The starting design was a 124-residue nanobody (VHH) directed at Immunity protein 53 from Paenibacillaceae.

Target sequence: MKLMHWCFDDDPRGPLDEWNWVEITMTFENGSKRWSILYTPDRLKNSLSRMNIDPPGLFIKHMIIVRSYDESDIERTLRFLESENELLNASKPLN

Starting nanobody: EVQLLESGGGEVQPGGSLRLSCAASGFTLGDYFMSWYRQAPGKQREWVSTINFLGDTRYAESVKGRFTISRDNAKNTLYLQMSSLRAEDTAVYYCARGDPGRLRVRDPGAMDVWGQGTLVTVKP

All structures and binding outcomes here were predicted by computer, and none was measured. Numbering runs sequentially along each chain rather than by an antibody scheme, and residues belong to the binder unless marked as the target's.

CDR2 made most of the contacts, with N52, F53, L54, D56 and R58 spread over a surface around target W21, Y39 and I60. F33 of CDR1 also lay against target W21, while CDR3 reached target D9, W35 and K92. Each mutant was built on the template, meaning the best design at that point.

## Mutant 1: F53L+L54Y+V105L

F53 rested on target I37 and I60, L54 lay against target Y39, M51 and I60, and V105 grazed target E23. The mutant's affinity was estimated to be lower than that of the starting template. It could not be placed reliably on the target, and no single substitution could be blamed.

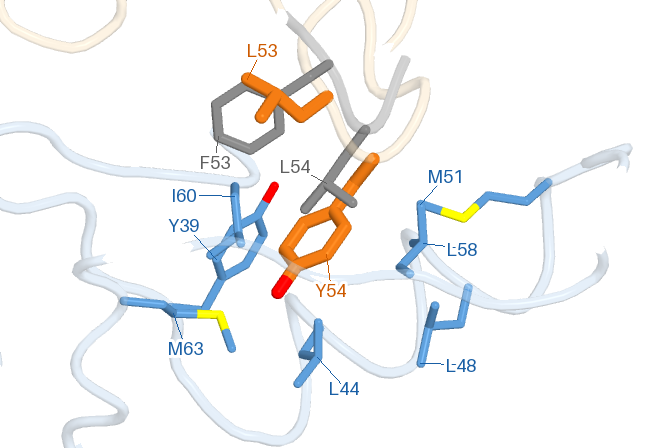
F53L and L54Y near target Y39, M51 and I60, with old side chains gray, new ones orange and target residues blue. Throughout, dashed lines are the polar contacts of just the one model drawn; the discussion ignores those that don't recur across predictions.

## Mutant 2: R58F

R58 formed a salt bridge with target D10, lay against target W19 and W21, and hydrogen-bonded to the latter's backbone. Applied to the template, R58F was predicted to disfavor binding strongly. No dependable pose emerged, but a phenyl ring can supply neither polar interaction, which probably explains the loss.

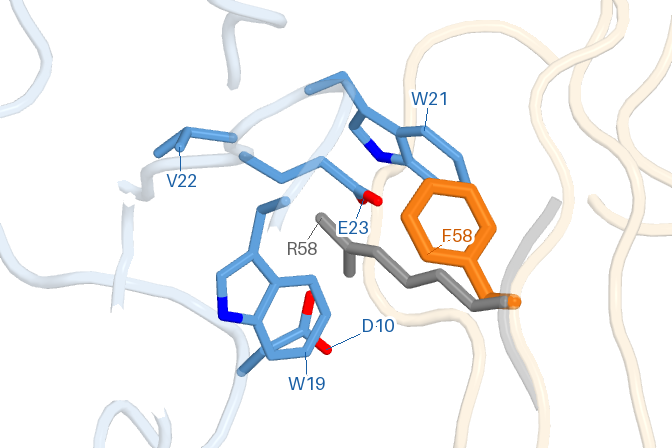
R58F, overlaid on the template's pose, near target D10, W19 and W21.

## Mutant 3: L54F

L54 occupied the hydrophobic patch of target Y39, M51 and I60. With L54F, the nanobody was expected to bind more loosely than the template. Its placement was uncertain, though a rigid ring may fit this patch less well than the smaller, branched leucine.

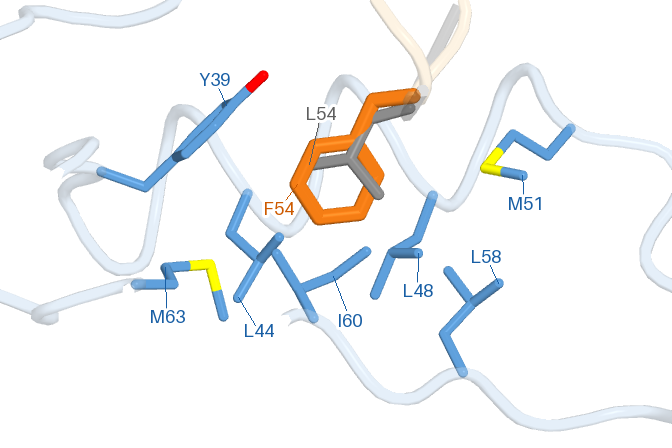
L54F beside target Y39, M51 and I60.

## Mutant 4: N52L+L103Y

N52 sat on target W21 and hydrogen-bonded to target Y39, while L103 touched target W35. Computed affinity fell below the template's, and the binding mode was unresolved. Leucine cannot make asparagine's side-chain hydrogen bond, but the tyrosine may also have contributed.

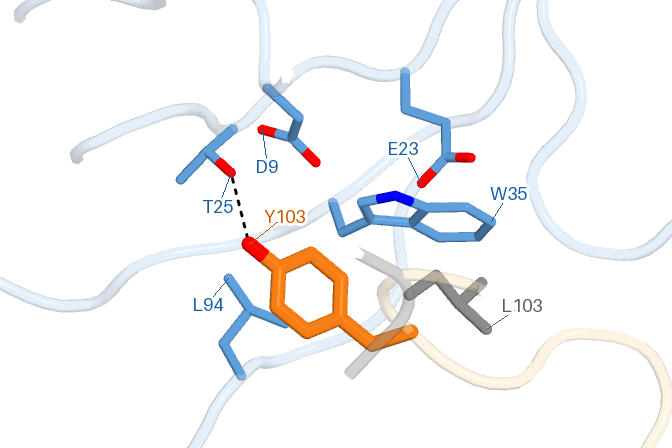
L103Y near target E23, T25 and W35.

## Mutant 5: N52D

This substitution put a charge on the residue touching target W21 and Y39 while keeping its shape. In the model it disfavored binding. No reliable geometry was available, but aspartate lacks the amide's hydrogen-bond donor, and its charge may be costly to bury beside aromatic rings.

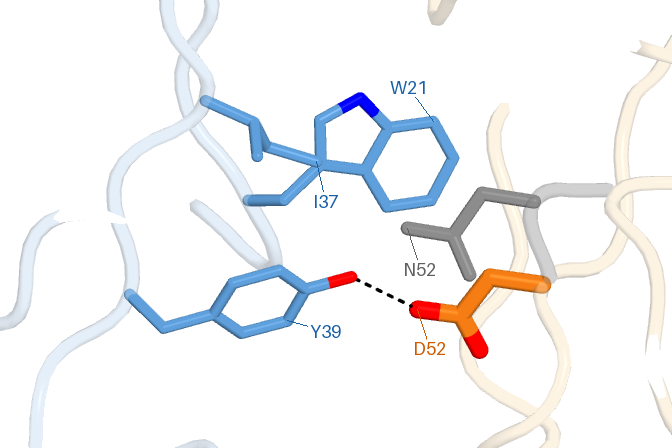
N52D beside target W21, I37 and Y39.

## Mutant 6: N52F+P100G

N52 contacted target W21 and Y39, and the backbone of P100 hydrogen-bonded to target K92. The pair of substitutions gave a looser predicted binder than the template, with no settled pose. A lost hydrogen bond at 52 or a more flexible CDR3 could have been responsible.

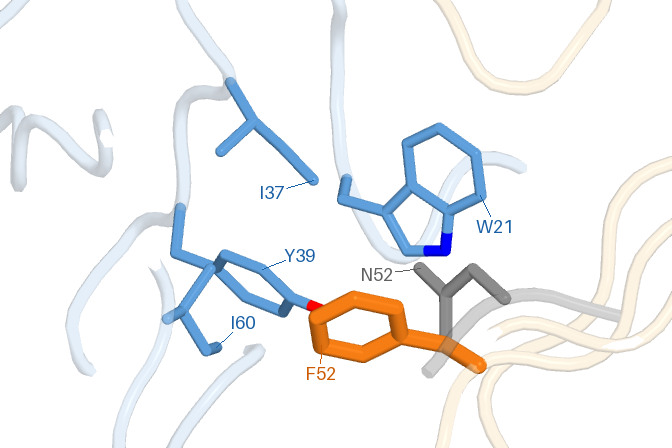
N52F among target W21, I37, Y39 and I60.

## Mutant 7: D56G+L103G+P108D

D56 hydrogen-bonded to target Y39 and S47 and paired with target R50. L103 touched target W35, and P108 had no lasting partner. Affinity was estimated to be lower than the template's. The complex was poorly defined, and removal of the polar network at 56 was a plausible but unisolated cause.

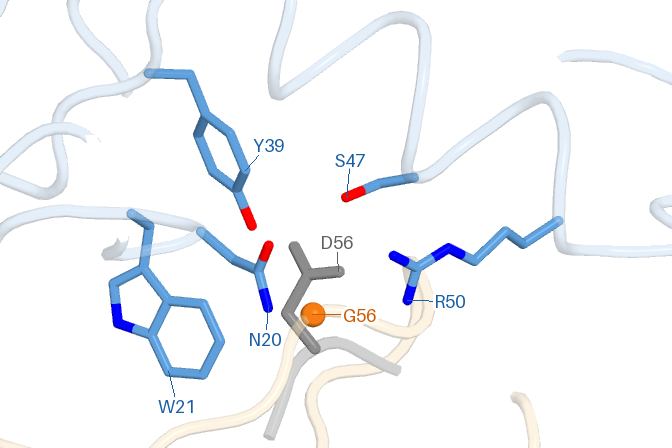
D56G near target Y39, S47 and R50.

## Mutant 8: L103E

An acidic side chain replaced the leucine that lay on target W35. L103E was predicted to favor binding, and the mutant became the template. E103 made no persistent contact with the target, so its contacts did not explain the gain, although the leucine's packing was evidently dispensable.

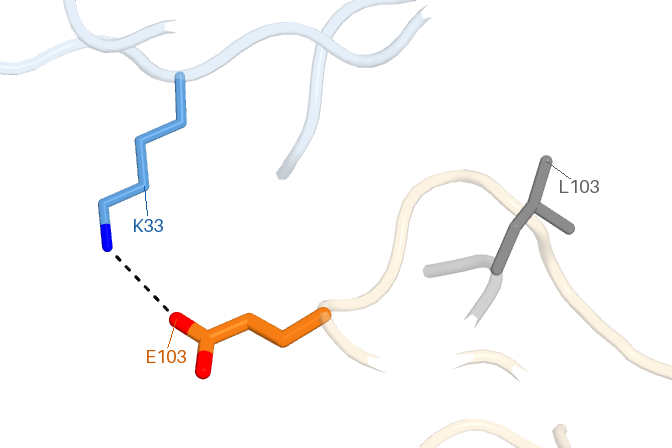
L103E near target K33, with the earlier binder overlaid on the mutant's pose.

## Mutant 9: N52Y+R58Y+P100D

N52 engaged target W21 and Y39, R58 held target D10 and W21, and P100 now rested on target W35. The resulting nanobody was modelled as a far looser binder than the template and had no trustworthy pose. Losing R58 could have sufficed, judging from R58F.

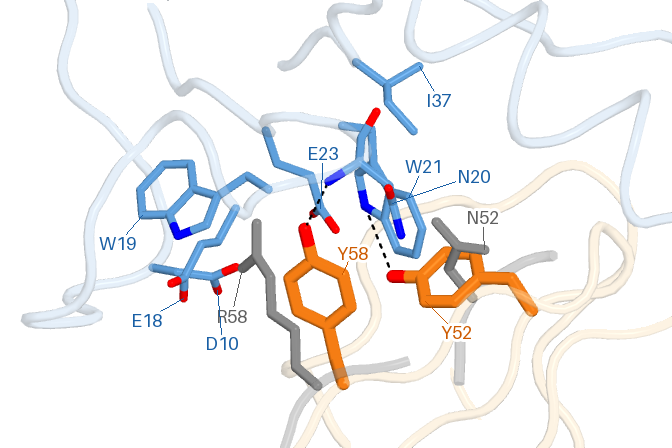
N52Y and R58Y near target D10, W19, W21 and I37.

## Mutant 10: N52L

Leucine again replaced the asparagine at target W21 and Y39, this time alone. Estimated affinity was far below the template's. The pose was uncertain, but the two side chains are similar in size, which suggested that the amide's hydrogen bonding was what mattered.

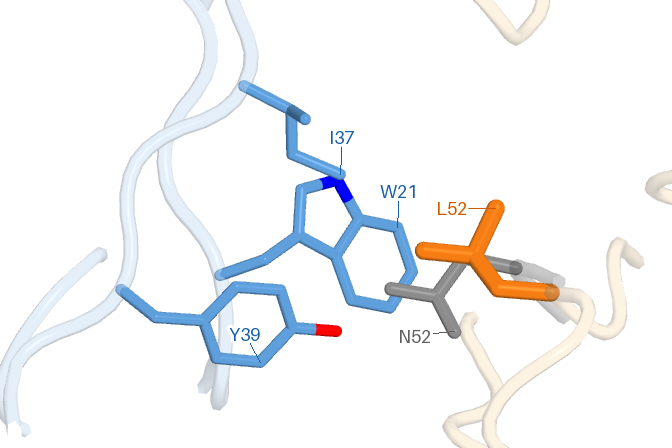
N52L beside target W21, I37 and Y39.

## Mutant 11: R58W

R58 linked target D10 to the backbone of target W21. Placing tryptophan there was computed to disfavor binding heavily, leaving no clear pose. As with phenylalanine, aromatic surface apparently could not stand in for arginine's charge and hydrogen-bond geometry.

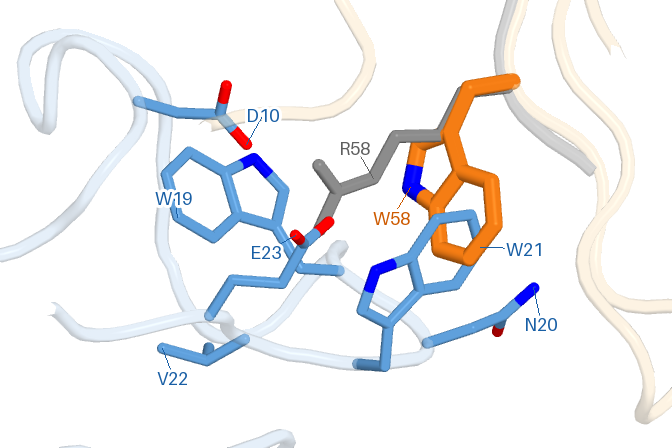
R58W, overlaid on the template's pose, near target D10, W19 and W21.

## Mutant 12: F33H+L54Y+R58F

F33 covered target W21, E23 and I37, L54 met target Y39 and I60, and R58 bridged to target D10. This combination was expected to bind much more loosely than the template and could not be positioned reliably. R58F had been very costly alone, so little could be inferred about the other two substitutions.

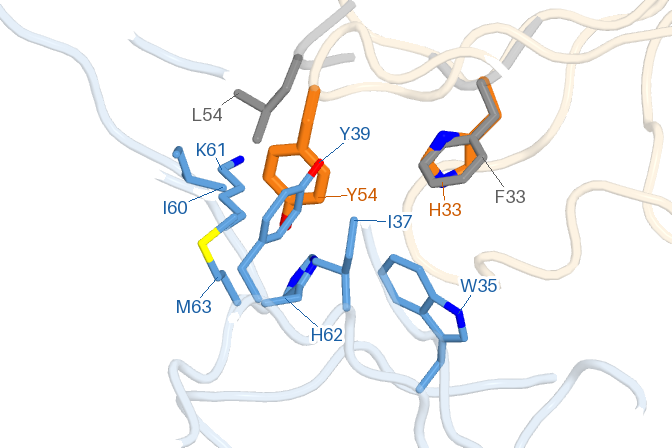
F33H and L54Y, overlaid on the template's pose, near target W35, I37, Y39 and I60.

## Mutant 13: D99E

D99 in CDR3 formed a salt bridge with target K92. The mutant's estimated affinity was close to that of the template, which was retained. The longer E99 found no steady partner, suggesting that this salt bridge contributed little.

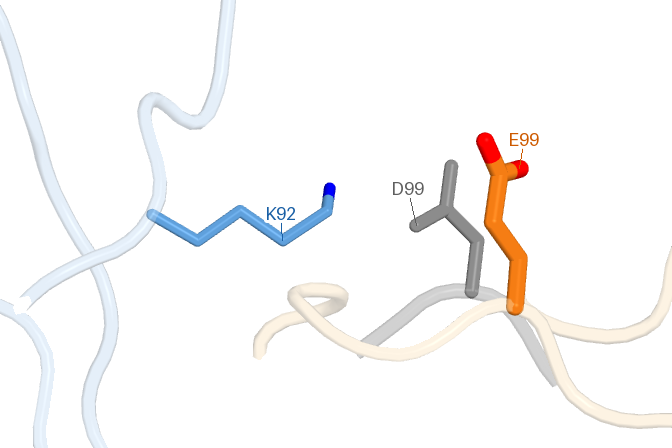
D99E and target K92.

## Mutant 14: F33R+N52M

F33 and N52 both lay on target W21, with N52 also bonded to target Y39. Together the substitutions were predicted to disfavor binding sharply. The interface was unresolved, but losing the amide at 52 probably hurt, perhaps along with the loss of aromatic packing at 33.

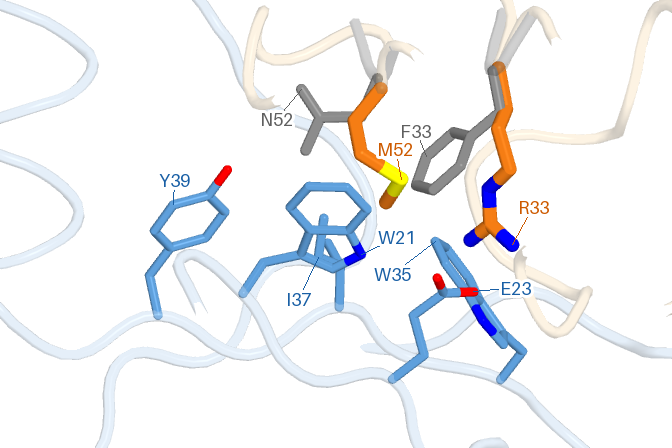
F33R and N52M, overlaid on the template's pose, near target W21, E23, I37 and Y39.

## Mutant 15: F53M+D56M+R58V

F53 touched target I37 and I60, while D56 and R58 paired with target R50 and D10, respectively. The result was a far looser predicted binder than the template, without a dependable pose. Replacing both charged CDR2 contacts with nonpolar side chains was the likely cause.

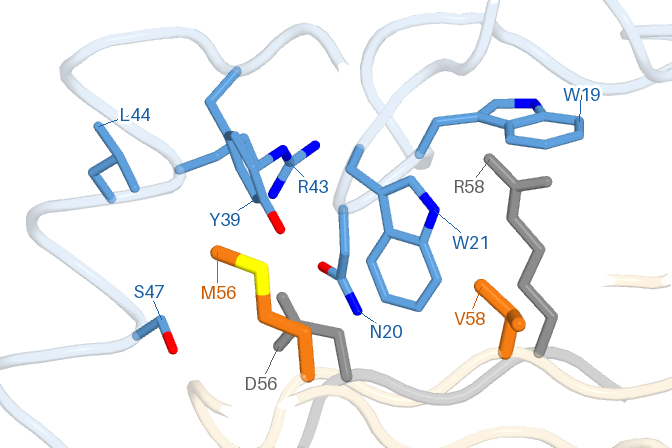
D56M and R58V near target W19, W21, Y39 and S47.

## Mutant 16: G98Y+R104G

G98 had no stable contact, and R104 lay against target D9 and hydrogen-bonded to its backbone. Affinity was estimated to be higher than the template's, and both substitutions were carried forward.

Y98 pressed against target E23, a strand residue, and hydrogen-bonded to it. G104 only brushed target D9 and D10, and the backbone of T57 gained a hydrogen bond to target N20. Tyrosine may have filled unused space while glycine let CDR3 settle, but their effects were not separated.

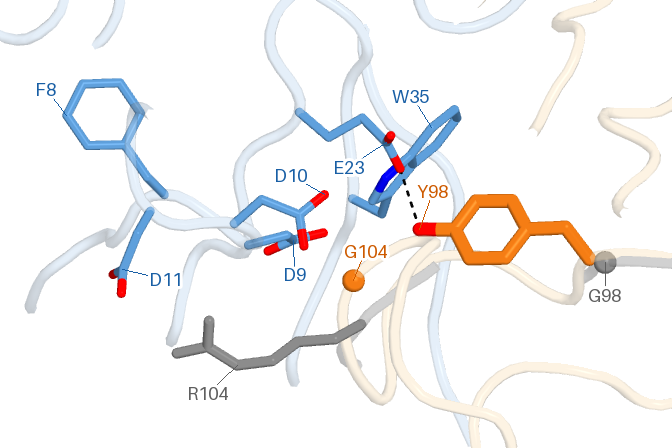
G98Y and R104G near target D9, D10, E23 and W35.

## Mutant 17: E103G+V105L+R106E

E103 had no regular partner, and the backbone of V105 hydrogen-bonded to target D10. R106 formed a salt bridge with target D10 but also lay against the like-charged target R13. Applied to the template, the three substitutions favored binding in the model, and this mutant became the new template.

E106 formed a salt bridge with target R13. L105 kept the backbone bond and added packing against target D10, while G103 skimmed target D9. Elsewhere, P100 gained a backbone hydrogen bond to target K92, and F33 lost contact with target W35. Turning repulsion into attraction at 106 was a reasonable explanation, although that substitution was not tested alone.

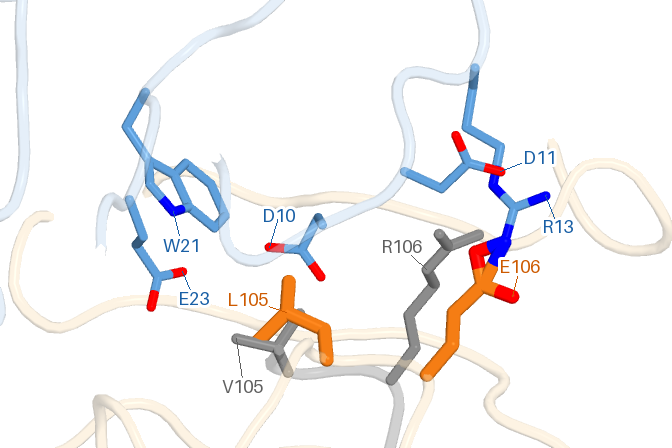
V105L and R106E near target D10, D11 and R13.

## Mutant 18: G104Y

G104 now shared a backbone-to-backbone hydrogen bond with target D9. With tyrosine there, the nanobody was predicted to bind more loosely than the template.

Y104 spread over the target loop from D9 to P12, and F33 and D56 gained packing against target W35 and S47, respectively. However, F53 left target I60, and the backbone bonds from P100 to target K92 and from L105 to target D10 disappeared. The bulky ring probably shifted the binder, trading well-placed interactions for less useful ones.

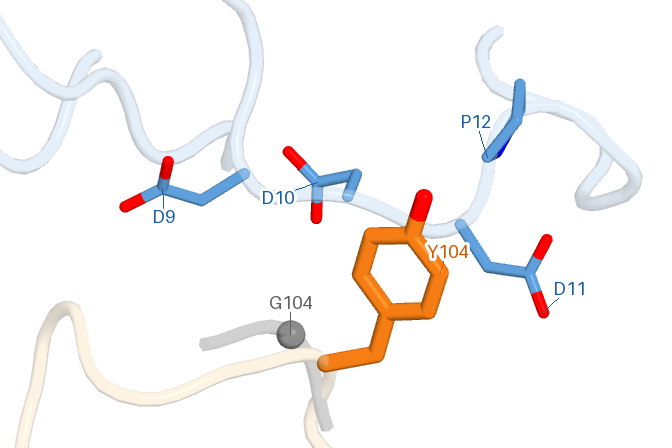
G104Y beside target D9, D10, D11 and P12.

## Mutant 19: D99E

In this template, D99 made only glancing contact with target K92. D99E was computed to be binding-neutral and was not kept. E99 formed a salt bridge with target K92, while P100 lost its backbone bond to the same lysine. The two changes may have cancelled, or the bridge may again have been worth little.

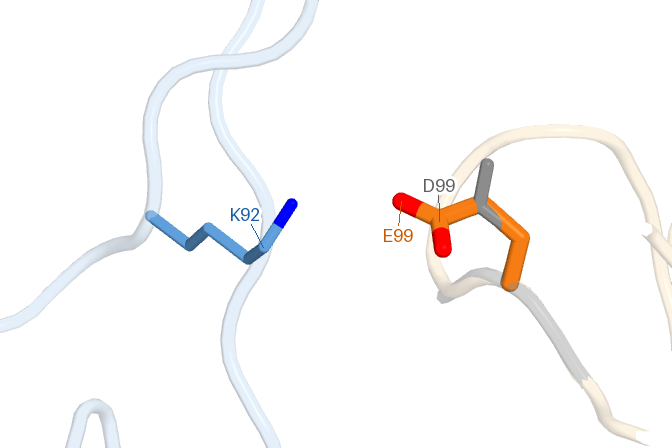
D99E beside target K92.

## The final design and what the target wants

The best design was mutant 17, predicted to bind far better than the start and with a confidently modelled interface. Its net substitutions were G98Y+L103G+R104G+V105L+R106E, all in CDR3.

Final nanobody: EVQLLESGGGEVQPGGSLRLSCAASGFTLGDYFMSWYRQAPGKQREWVSTINFLGDTRYAESVKGRFTISRDNAKNTLYLQMSSLRAEDTAVYYCARYDPGRGGLEDPGAMDVWGQGTLVTVKP

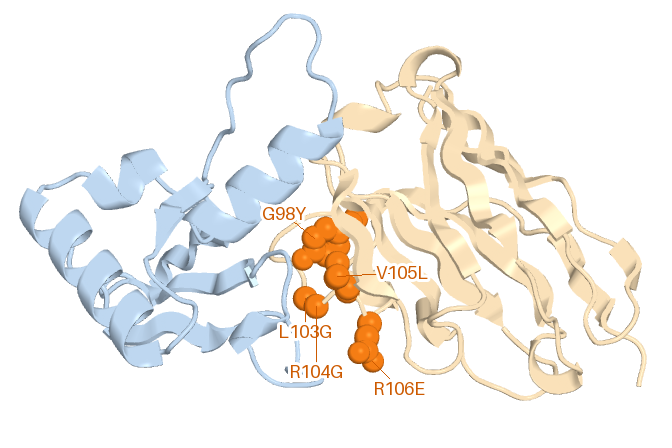
The final complex, with the target pale blue, the binder pale orange and side chains that differ from the start as orange spheres.

The predictions favored keeping the CDR2 contacts around target W21 and Y39. The clearest preferences were for a small neutral amide at 52, bonded to target Y39, and arginine at 58, reaching target D10 and the backbone of target W21. Leucine suited the hydrophobic patch at 54 better than phenylalanine. F33 and F53 supplied aromatic packing and D56 bonded to target Y39 and S47, though these three were only replaced in combinations.

In CDR3, the predictions favored a set of tyrosine at 98 against target E23, glycines at 103 and 104 beside target D9, leucine at 105 on target D10, and an acid at 106 facing target R13. Either acid served at 99. The substitutions to avoid, on predicted affinity, were aromatic rings at 58, leucine or aspartate at 52, phenylalanine at 54 and tyrosine at 104.